Researcher: The starting design is a nanobody against a calmodulin-dependent protein kinase from Gigaspora margarita, perhaps only one domain of it. Numbering runs sequentially along each chain as shown.
Target sequence: MNNINLGYNYEHGIGVEKDVHKAFIYYQESAEMGHANGTFSVGYCYHYGIGVDKDEHKAFIYYQKSAEMGHVGGTDNVGYCYEYGFGVEKDENKA
Starting nanobody: DVQLVESGGGLVQPGGSLRLSCAASESISSLFLIAWYRQGPGEQRELVAVIYARGGTDYADSVKGRFTISRDNAKNMVYLLMSNLRPEDTAVYYCNRGHGGPWGQGTQVTVSS
How does it sit?

Modeller: Every pose and outcome here is computed, not measured; the binding effects are plausible, but they remain predictions. In the model, CDR2 does much of the work. The backbones of Ala53, Arg54, Gly55 and Gly56 all hydrogen-bond to the target's Asp76, while the Arg54 side chain forms a salt bridge with target Glu83. Tyr52 lies against target Phe40, Val72, Gly73 and Asp76. From CDR1, Phe32 meets target His47, Asn77 and Tyr80, and Leu33 meets Phe40 and Tyr44. CDR3 adds His99 against Tyr44.

Researcher: First step: suppose L33I/G55Y/T57V/H99K were introduced into the binder. What would happen to its binding?

Modeller: It would probably weaken, so the starting design remains the running best. Leu33 and His99 both touch target Tyr44, Gly55 bonds to Asp76 through its backbone, and Thr57 only grazes Val72. The variant has no pose firm enough to show what replaces those contacts. Tyrosine's bulk at the Gly55 position may be one problem, but four substitutions came together and none can be singled out.

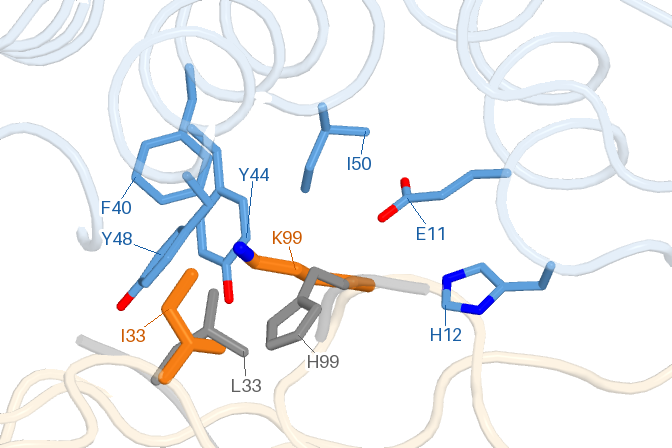
Close-up of L33I and H99K laid onto the earlier design's pose, with old side chains in gray, new ones in orange and target residues, including Phe40, Tyr44 and Tyr48, in blue. Throughout, dashed lines are the polar contacts of just the one model drawn; the text follows the consensus of the predictions, so the two can differ.

Researcher: Next step, in CDR1. Rate F32W: helps, hurts, or neutral?

Modeller: Helps, and by a large predicted margin; F32W joins the running best. Trp32 keeps Phe32's contacts with target His47, Asn77 and Tyr80 and adds Cys81 and Phe86. Elsewhere, the Arg54 side chain gains a hydrogen bond to the backbone of target Ala95, while Leu33 loses Phe40 and Trp103 loses His12. The likely reason is tryptophan's larger aromatic surface, which covers more of this patch.

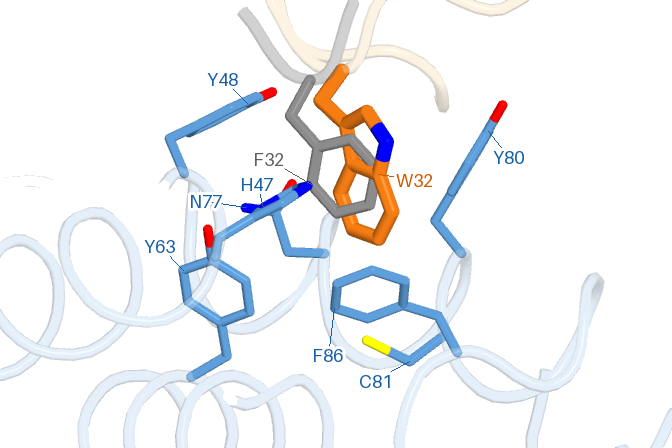
Close-up of F32W with target residues His47, Asn77, Tyr80, Cys81 and Phe86.

Researcher: Label the W32S/Y52N variant as gain, loss, or neutral with respect to binding.

Modeller: Loss, and a large one by prediction; the running best is unchanged. Trp32 covers the His47, Tyr80 and Phe86 patch, and Tyr52 in CDR2 rests on target Phe40, Val72, Gly73 and Asp76. No reliable pose emerges for the variant. Serine and asparagine are small and polar, so they probably can't replace two broad aromatic contacts, though the pair doesn't show which loss matters more.

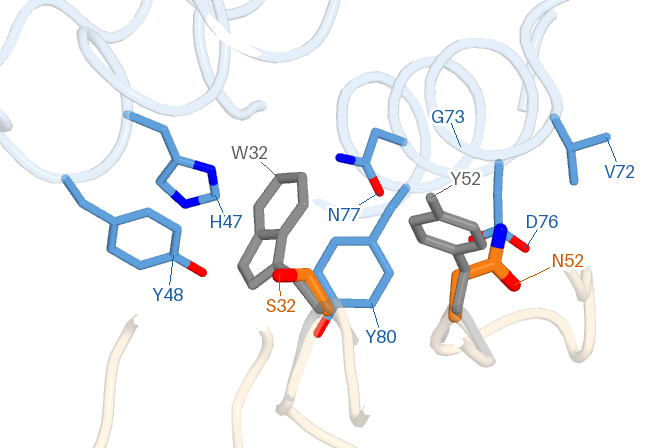
Close-up of W32S and Y52N laid onto the earlier design's pose, with target residues including Val72, Asp76 and Tyr80.

Researcher: Evaluate how S29T/S30A/G56F/R97L affects this binder compared with the running best.

Modeller: It probably underperforms the reference by a wide margin, so nothing is carried forward. Before the change, the backbones of Ser30 and Gly56 hydrogen-bond to target Tyr80 and Asp76, while Ser29 and Arg97 make only slight contact with Tyr80 and Tyr44. The model gives no dependable placement afterwards. Phenylalanine may be too bulky where Gly56 sits close to Asp76, but the other three substitutions could contribute.

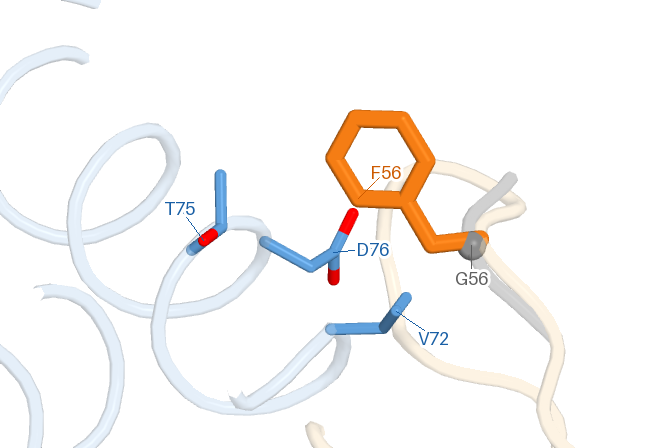
Close-up of G56F with target residues Val72, Thr75 and Asp76.

Researcher: Suppose T57L, in CDR2, were introduced alone. What would happen to binding?

Modeller: Probably little change at all, so Thr57 stays in the running best. Threonine and leucine both make only marginal contact with target Val72. Arg54 picks up contact with Ala95 while Tyr52 loses Phe40. A position this lightly engaged plausibly has little influence on binding.

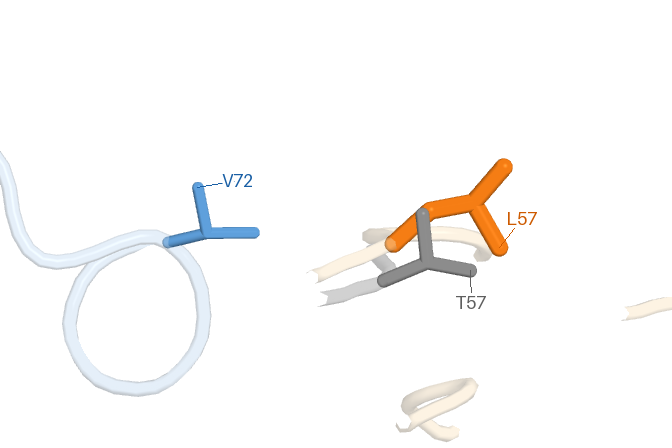
Close-up of T57L beside target residue Val72.

Researcher: Now S30Y/A53H/G56A/T57L. Helps, hurts, or neutral?

Modeller: Helps, by a plain predicted margin, and all four substitutions join F32W in the running best. Tyr30 keeps the backbone hydrogen bond to target Tyr80 and adds contact with Tyr84. His53 keeps its backbone bond to Asp76, reaches Tyr84 and hydrogen-bonds to Glu83. Ala56 also keeps its Asp76 bond and now touches Val72. T57L was neutral alone in the previous step, so the gain probably lies among the other three, which aren't separated. Added aromatic and polar contact is a reasonable explanation.

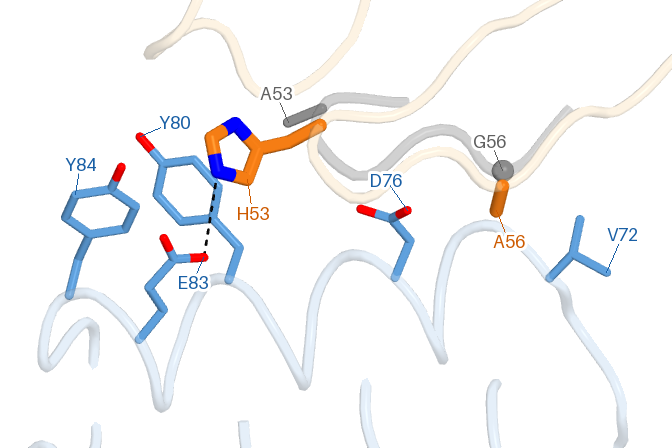
Close-up of A53H and G56A with target residues Val72, Asp76, Tyr80, Glu83 and Tyr84.

Researcher: Label W32Y/Y52R/L57E/G98W as gain, loss, or neutral.

Modeller: Loss, predicted to be large; the running best stands. Trp32 and Tyr52 supply broad aromatic contact, Leu57 does little at Val72, and Gly98 in CDR3 has no lasting contact with the target. The variant's pose is too uncertain to read. An arginine might seem suited to target Asp76, but giving up aromatic surface at positions 32 and 52 may cost more. The four effects can't be untangled.

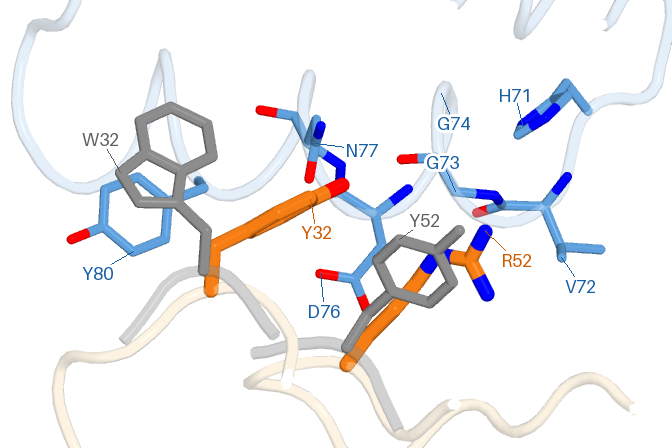
Close-up of W32Y and Y52R laid onto the earlier design's pose, with target residues including Val72, Asp76, Asn77 and Tyr80.

Researcher: How does Y30S/W32F/H53A/D58E compare with the running best?

Modeller: It probably underperforms the reference by a lot and is not adopted. Ser30 keeps only a faint touch on target Tyr80. Phe32 loses Cys81, though it finds Tyr63, and Ala53 gives up both Tyr84 and the hydrogen bond to Glu83. Glu58 holds the same Val72 contact as Asp58. Arg54 also loses Ala95, while Leu33 and Tyr37 regain some contacts. The smaller side chains at positions 30, 32 and 53 probably leave less interface, with no single culprit identified.

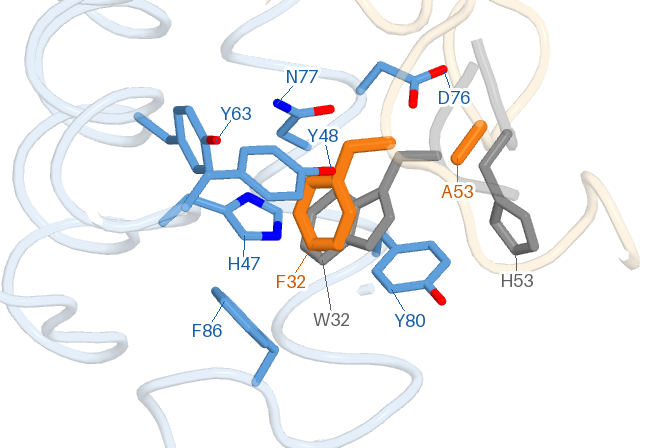
Close-up of W32F and H53A with target residues including His47, Tyr63, Asp76, Tyr80 and Phe86.

Researcher: Suppose Y30S/W32F/H53A/A56S were introduced instead. What would happen?

Modeller: Binding would likely weaken, again by a large margin, and the running best is kept. Positions 30, 32 and 53 lose the same contacts with target Tyr84, Cys81 and Glu83. Ser56 gains a side-chain hydrogen bond to Asp76 but lets go of Val72. That extra polar contact apparently doesn't make up for the other losses, although the shares remain unknown.

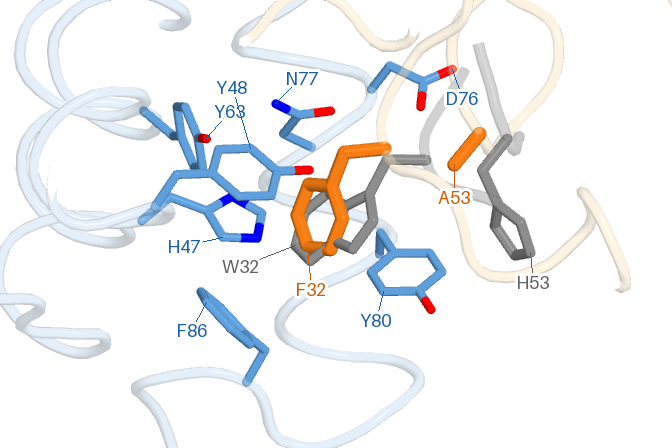
Close-up of W32F and H53A, here from the variant with A56S, with target residues including His47, Tyr63, Asp76 and Tyr80.

Researcher: Rate Y52F/R54F, both in CDR2.

Modeller: Hurts, severely by prediction; neither substitution is kept. Tyr52 touches target Phe40, Gly73 and Asp76. Arg54 forms the salt bridge with Glu83, and its side chain hydrogen-bonds to the backbone of Ala95. The new arrangement can't be placed with confidence. Phenylalanine carries no charge to pair with Glu83, a likely part of the loss, but Y52F may matter too.

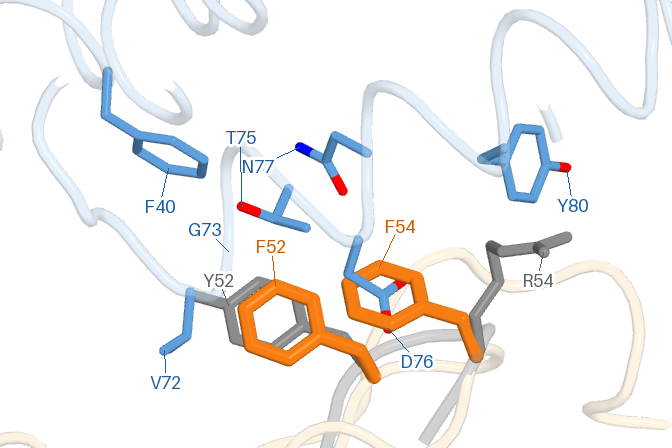
Close-up of Y52F and R54F laid onto the earlier design's pose, with target residues including Phe40, Gly73, Asp76 and Tyr80.

Researcher: Label I34V, in CDR1, as gain, loss, or neutral.

Modeller: Neutral, by prediction, so Ile34 stays for now. Neither isoleucine nor valine holds any lasting contact with the target. Arg54 gains Tyr80 and His53 loses Tyr84, with little net effect. Two similar hydrophobic side chains away from the target would plausibly behave alike.

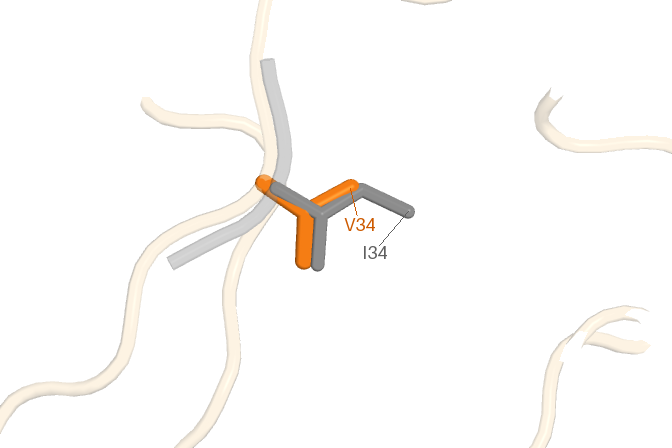
Close-up of I34V, with no target residue close enough to be drawn.

Researcher: Evaluate Y30L/R54L against the running best.

Modeller: It probably underperforms the reference by a wide margin, and the running best holds. Leu54 keeps its backbone bond to target Asp76 but loses the salt bridge with Glu83 and every contact with Ala95. Leu30 keeps its backbone bond to Tyr80 but loses Tyr84, which His53 also loses. Losing arginine's charge beside Glu83 is a likely cause, with Y30L a possible contributor.

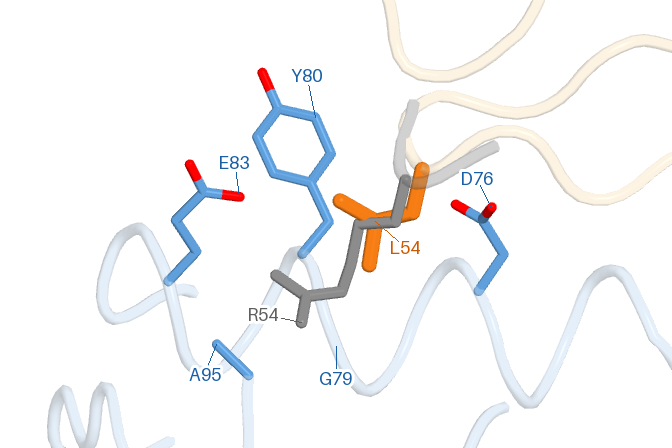
Close-up of R54L with target residues Asp76, Gly79, Tyr80, Glu83 and Ala95.

Researcher: Suppose G55A/D58E were introduced into CDR2. What would happen to binding?

Modeller: It would probably weaken greatly, so both original residues stay. Gly55 offers its backbone to target Asp76, and Asp58 rests against Val72. The variant's contacts can't be resolved, so they don't explain the fall. Even a small side chain at position 55 may be unwelcome, but D58E came with it and the two aren't separated.

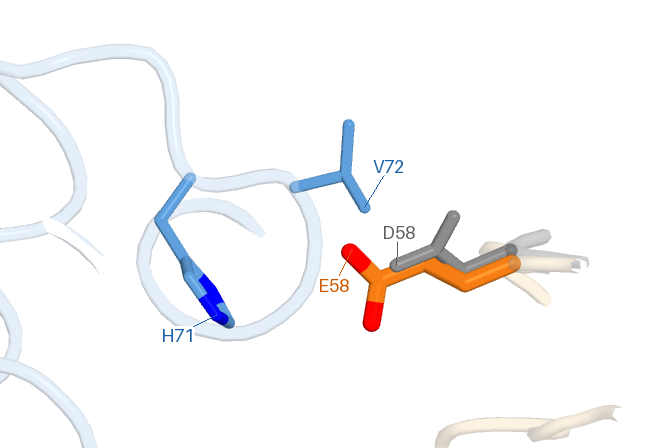
Close-up of D58E with target residues His71 and Val72.

Researcher: Y30F/A56R: helps, hurts, or neutral?

Modeller: Hurts, with a large predicted drop; the running best doesn't move. Phe30 keeps the backbone bond to target Tyr80 but loses Tyr84. Arg56 keeps Val72 and Asp76 and adds Thr75, yet His53 loses its hydrogen bond to Glu83 and its contact with Tyr84. A positive charge near Asp76 might sound favorable, so the local contacts at position 56 don't explain the result. The losses at His53 may be part of it.

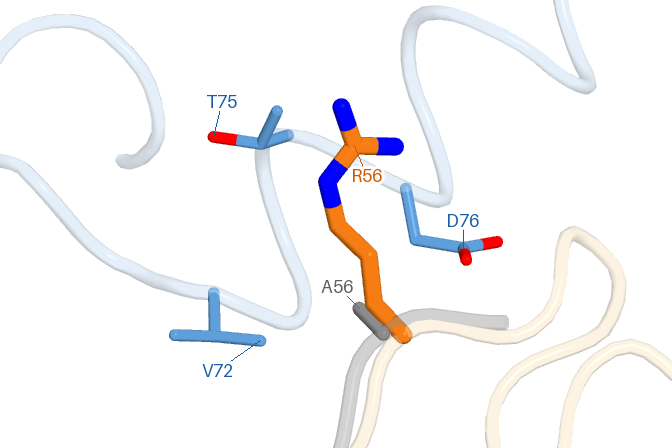
Close-up of A56R with target residues Val72, Thr75 and Asp76.

Researcher: Label L31D/Y52N/H53M/H99L as gain, loss, or neutral.

Modeller: Loss, and a large one by prediction; none of the four is carried forward. In the running best, His99 hydrogen-bonds to target Tyr44 and also touches Tyr48 and Ile50. His53 bonds to Glu83, Tyr52 covers Phe40 and Gly73, and Leu31 scarcely meets Tyr80. No trustworthy pose shows what follows. Leucine and methionine can't replace histidine's hydrogen bonds, which may contribute, but the blame is shared among four.

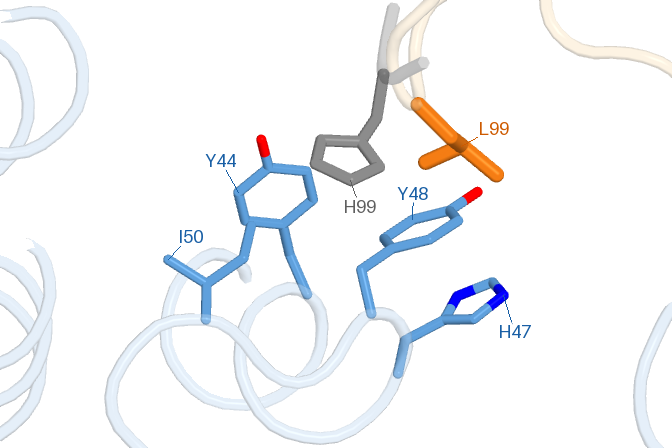
Close-up of H99L laid onto the earlier design's pose, with target residues Tyr44, His47, Tyr48 and Ile50.

Researcher: How does Y30L/R54K compare with the running best?

Modeller: It probably underperforms the reference, by a plain rather than a large margin, and is set aside. Lys54 preserves the backbone bond to target Asp76 and the salt bridge with Glu83 but loses Ala95. Leu30 only grazes Tyr80, and His53 loses Glu83 and Tyr84. Y30L/R54L was predicted to fall further, which suggests that a positive charge at position 54 recovers part of what arginine provides.

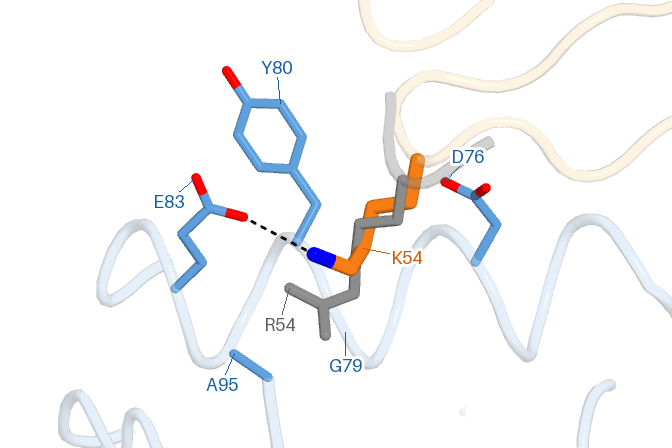
Close-up of R54K with target residues Asp76, Gly79, Tyr80, Glu83 and Ala95.

Researcher: Suppose G55D were introduced on its own. What would happen?

Modeller: Binding would likely weaken by a large margin, so Gly55 stays. Asp55 still makes the backbone bond to target Asp76, and Trp32 even gains a hydrogen bond to His47. However, His53 loses Glu83 and Tyr84, and Arg54 loses its packing against Ala95. Placing a negative charge near Asp76 probably causes repulsion.

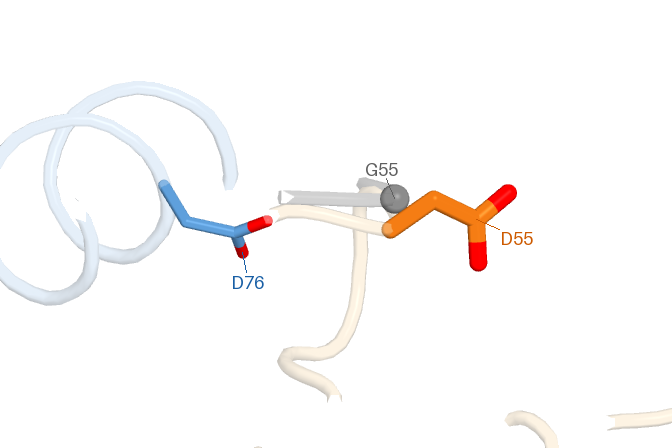
Close-up of G55D beside target residue Asp76.

Researcher: Rate R54F/D58S/G98S/H99A.

Modeller: Hurts, again heavily by prediction, leaving the running best as it was. Arg54 anchors to target Glu83 and Ala95, His99 engages Tyr44, Tyr48 and Ile50, and Asp58 touches Val72; Gly98 has no lasting contact. The variant's own pose remains unclear. Loss of the Arg54 charge is a plausible factor, but this combination doesn't isolate it.

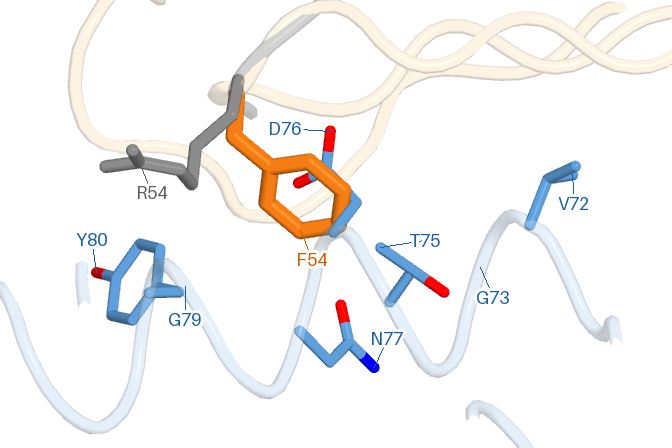
Close-up of R54F laid onto the earlier design's pose, with target residues including Val72, Asp76, Asn77 and Tyr80.

Researcher: Evaluate I34V/G101E against the running best.

Modeller: It probably outperforms the reference by a plain margin, and both substitutions are adopted. Neither Val34 nor Glu101, in CDR3, holds a lasting contact with the target, and His99 even loses Ile50. I34V alone was neutral in this same background, so the gain seems to depend on G101E. The contacts don't explain how.

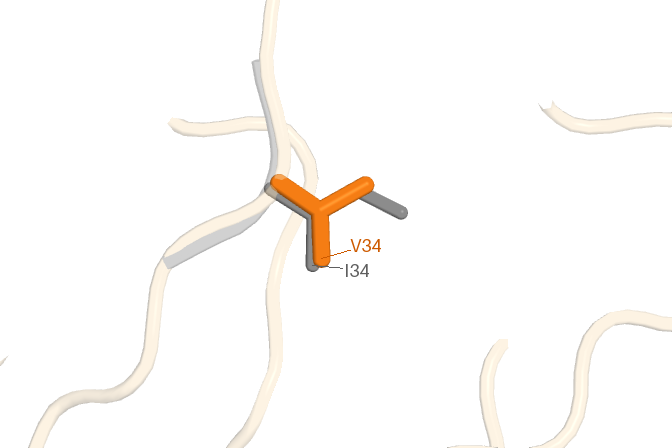
Close-up of I34V, from the variant with G101E, with no target residue close enough to be drawn.

Researcher: Where does that leave the design?

Modeller: The last running best is the overall best, predicted to bind far better than the start. It carries S30Y, F32W, I34V, A53H, G56A, T57L and G101E.
Final nanobody: DVQLVESGGGLVQPGGSLRLSCAASESISYLWLVAWYRQGPGEQRELVAVIYHRGALDYADSVKGRFTISRDNAKNMVYLLMSNLRPEDTAVYYCNRGHGEPWGQGTQVTVSS

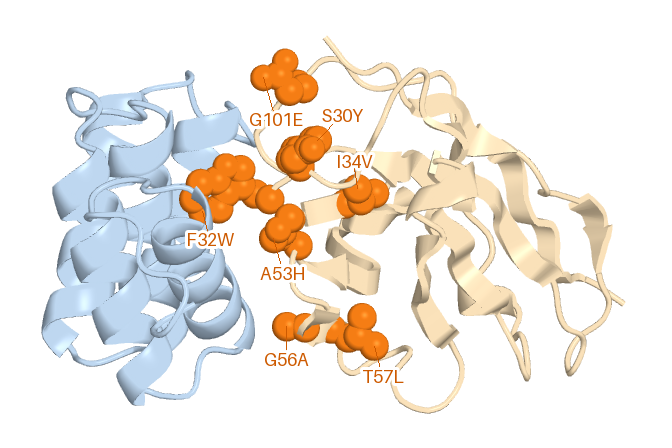
The whole final complex, with the target in pale blue, the binder in pale orange and the side chains that differ from the start as orange spheres.

Researcher: What does this target want from a binder?

Modeller: The predictions favor a broad aromatic side chain at position 32 to cover target His47, Asn77, Tyr80, Cys81 and Phe86. Tryptophan clearly beats phenylalanine there, as F32W shows alone. They also favor arginine at position 54, paired with Glu83 and reaching Ala95. Lysine, leucine and phenylalanine all appear in weaker variants, though always alongside other changes.

Position 55 should stay glycine, close to Asp76. Aspartate there is harmful by itself, while alanine and tyrosine appear only in losing combinations. At position 56, small alanine is the best-supported choice; phenylalanine, arginine and serine all came in weaker groups.

Tyr30, Tyr52, His53 and His99 are worth keeping for their aromatic or polar contacts, with less certainty because their replacements were never tested alone. Asp58 belongs in that cautious group too. Position 57 accepts threonine or leucine, and position 34 isoleucine or valine, with little difference. Glu101 appears useful for reasons the contacts don't reveal.

Above all, the predictions advise against adding negative charge beside Asp76, removing the positive charge facing Glu83, or trimming the aromatic surface at position 32.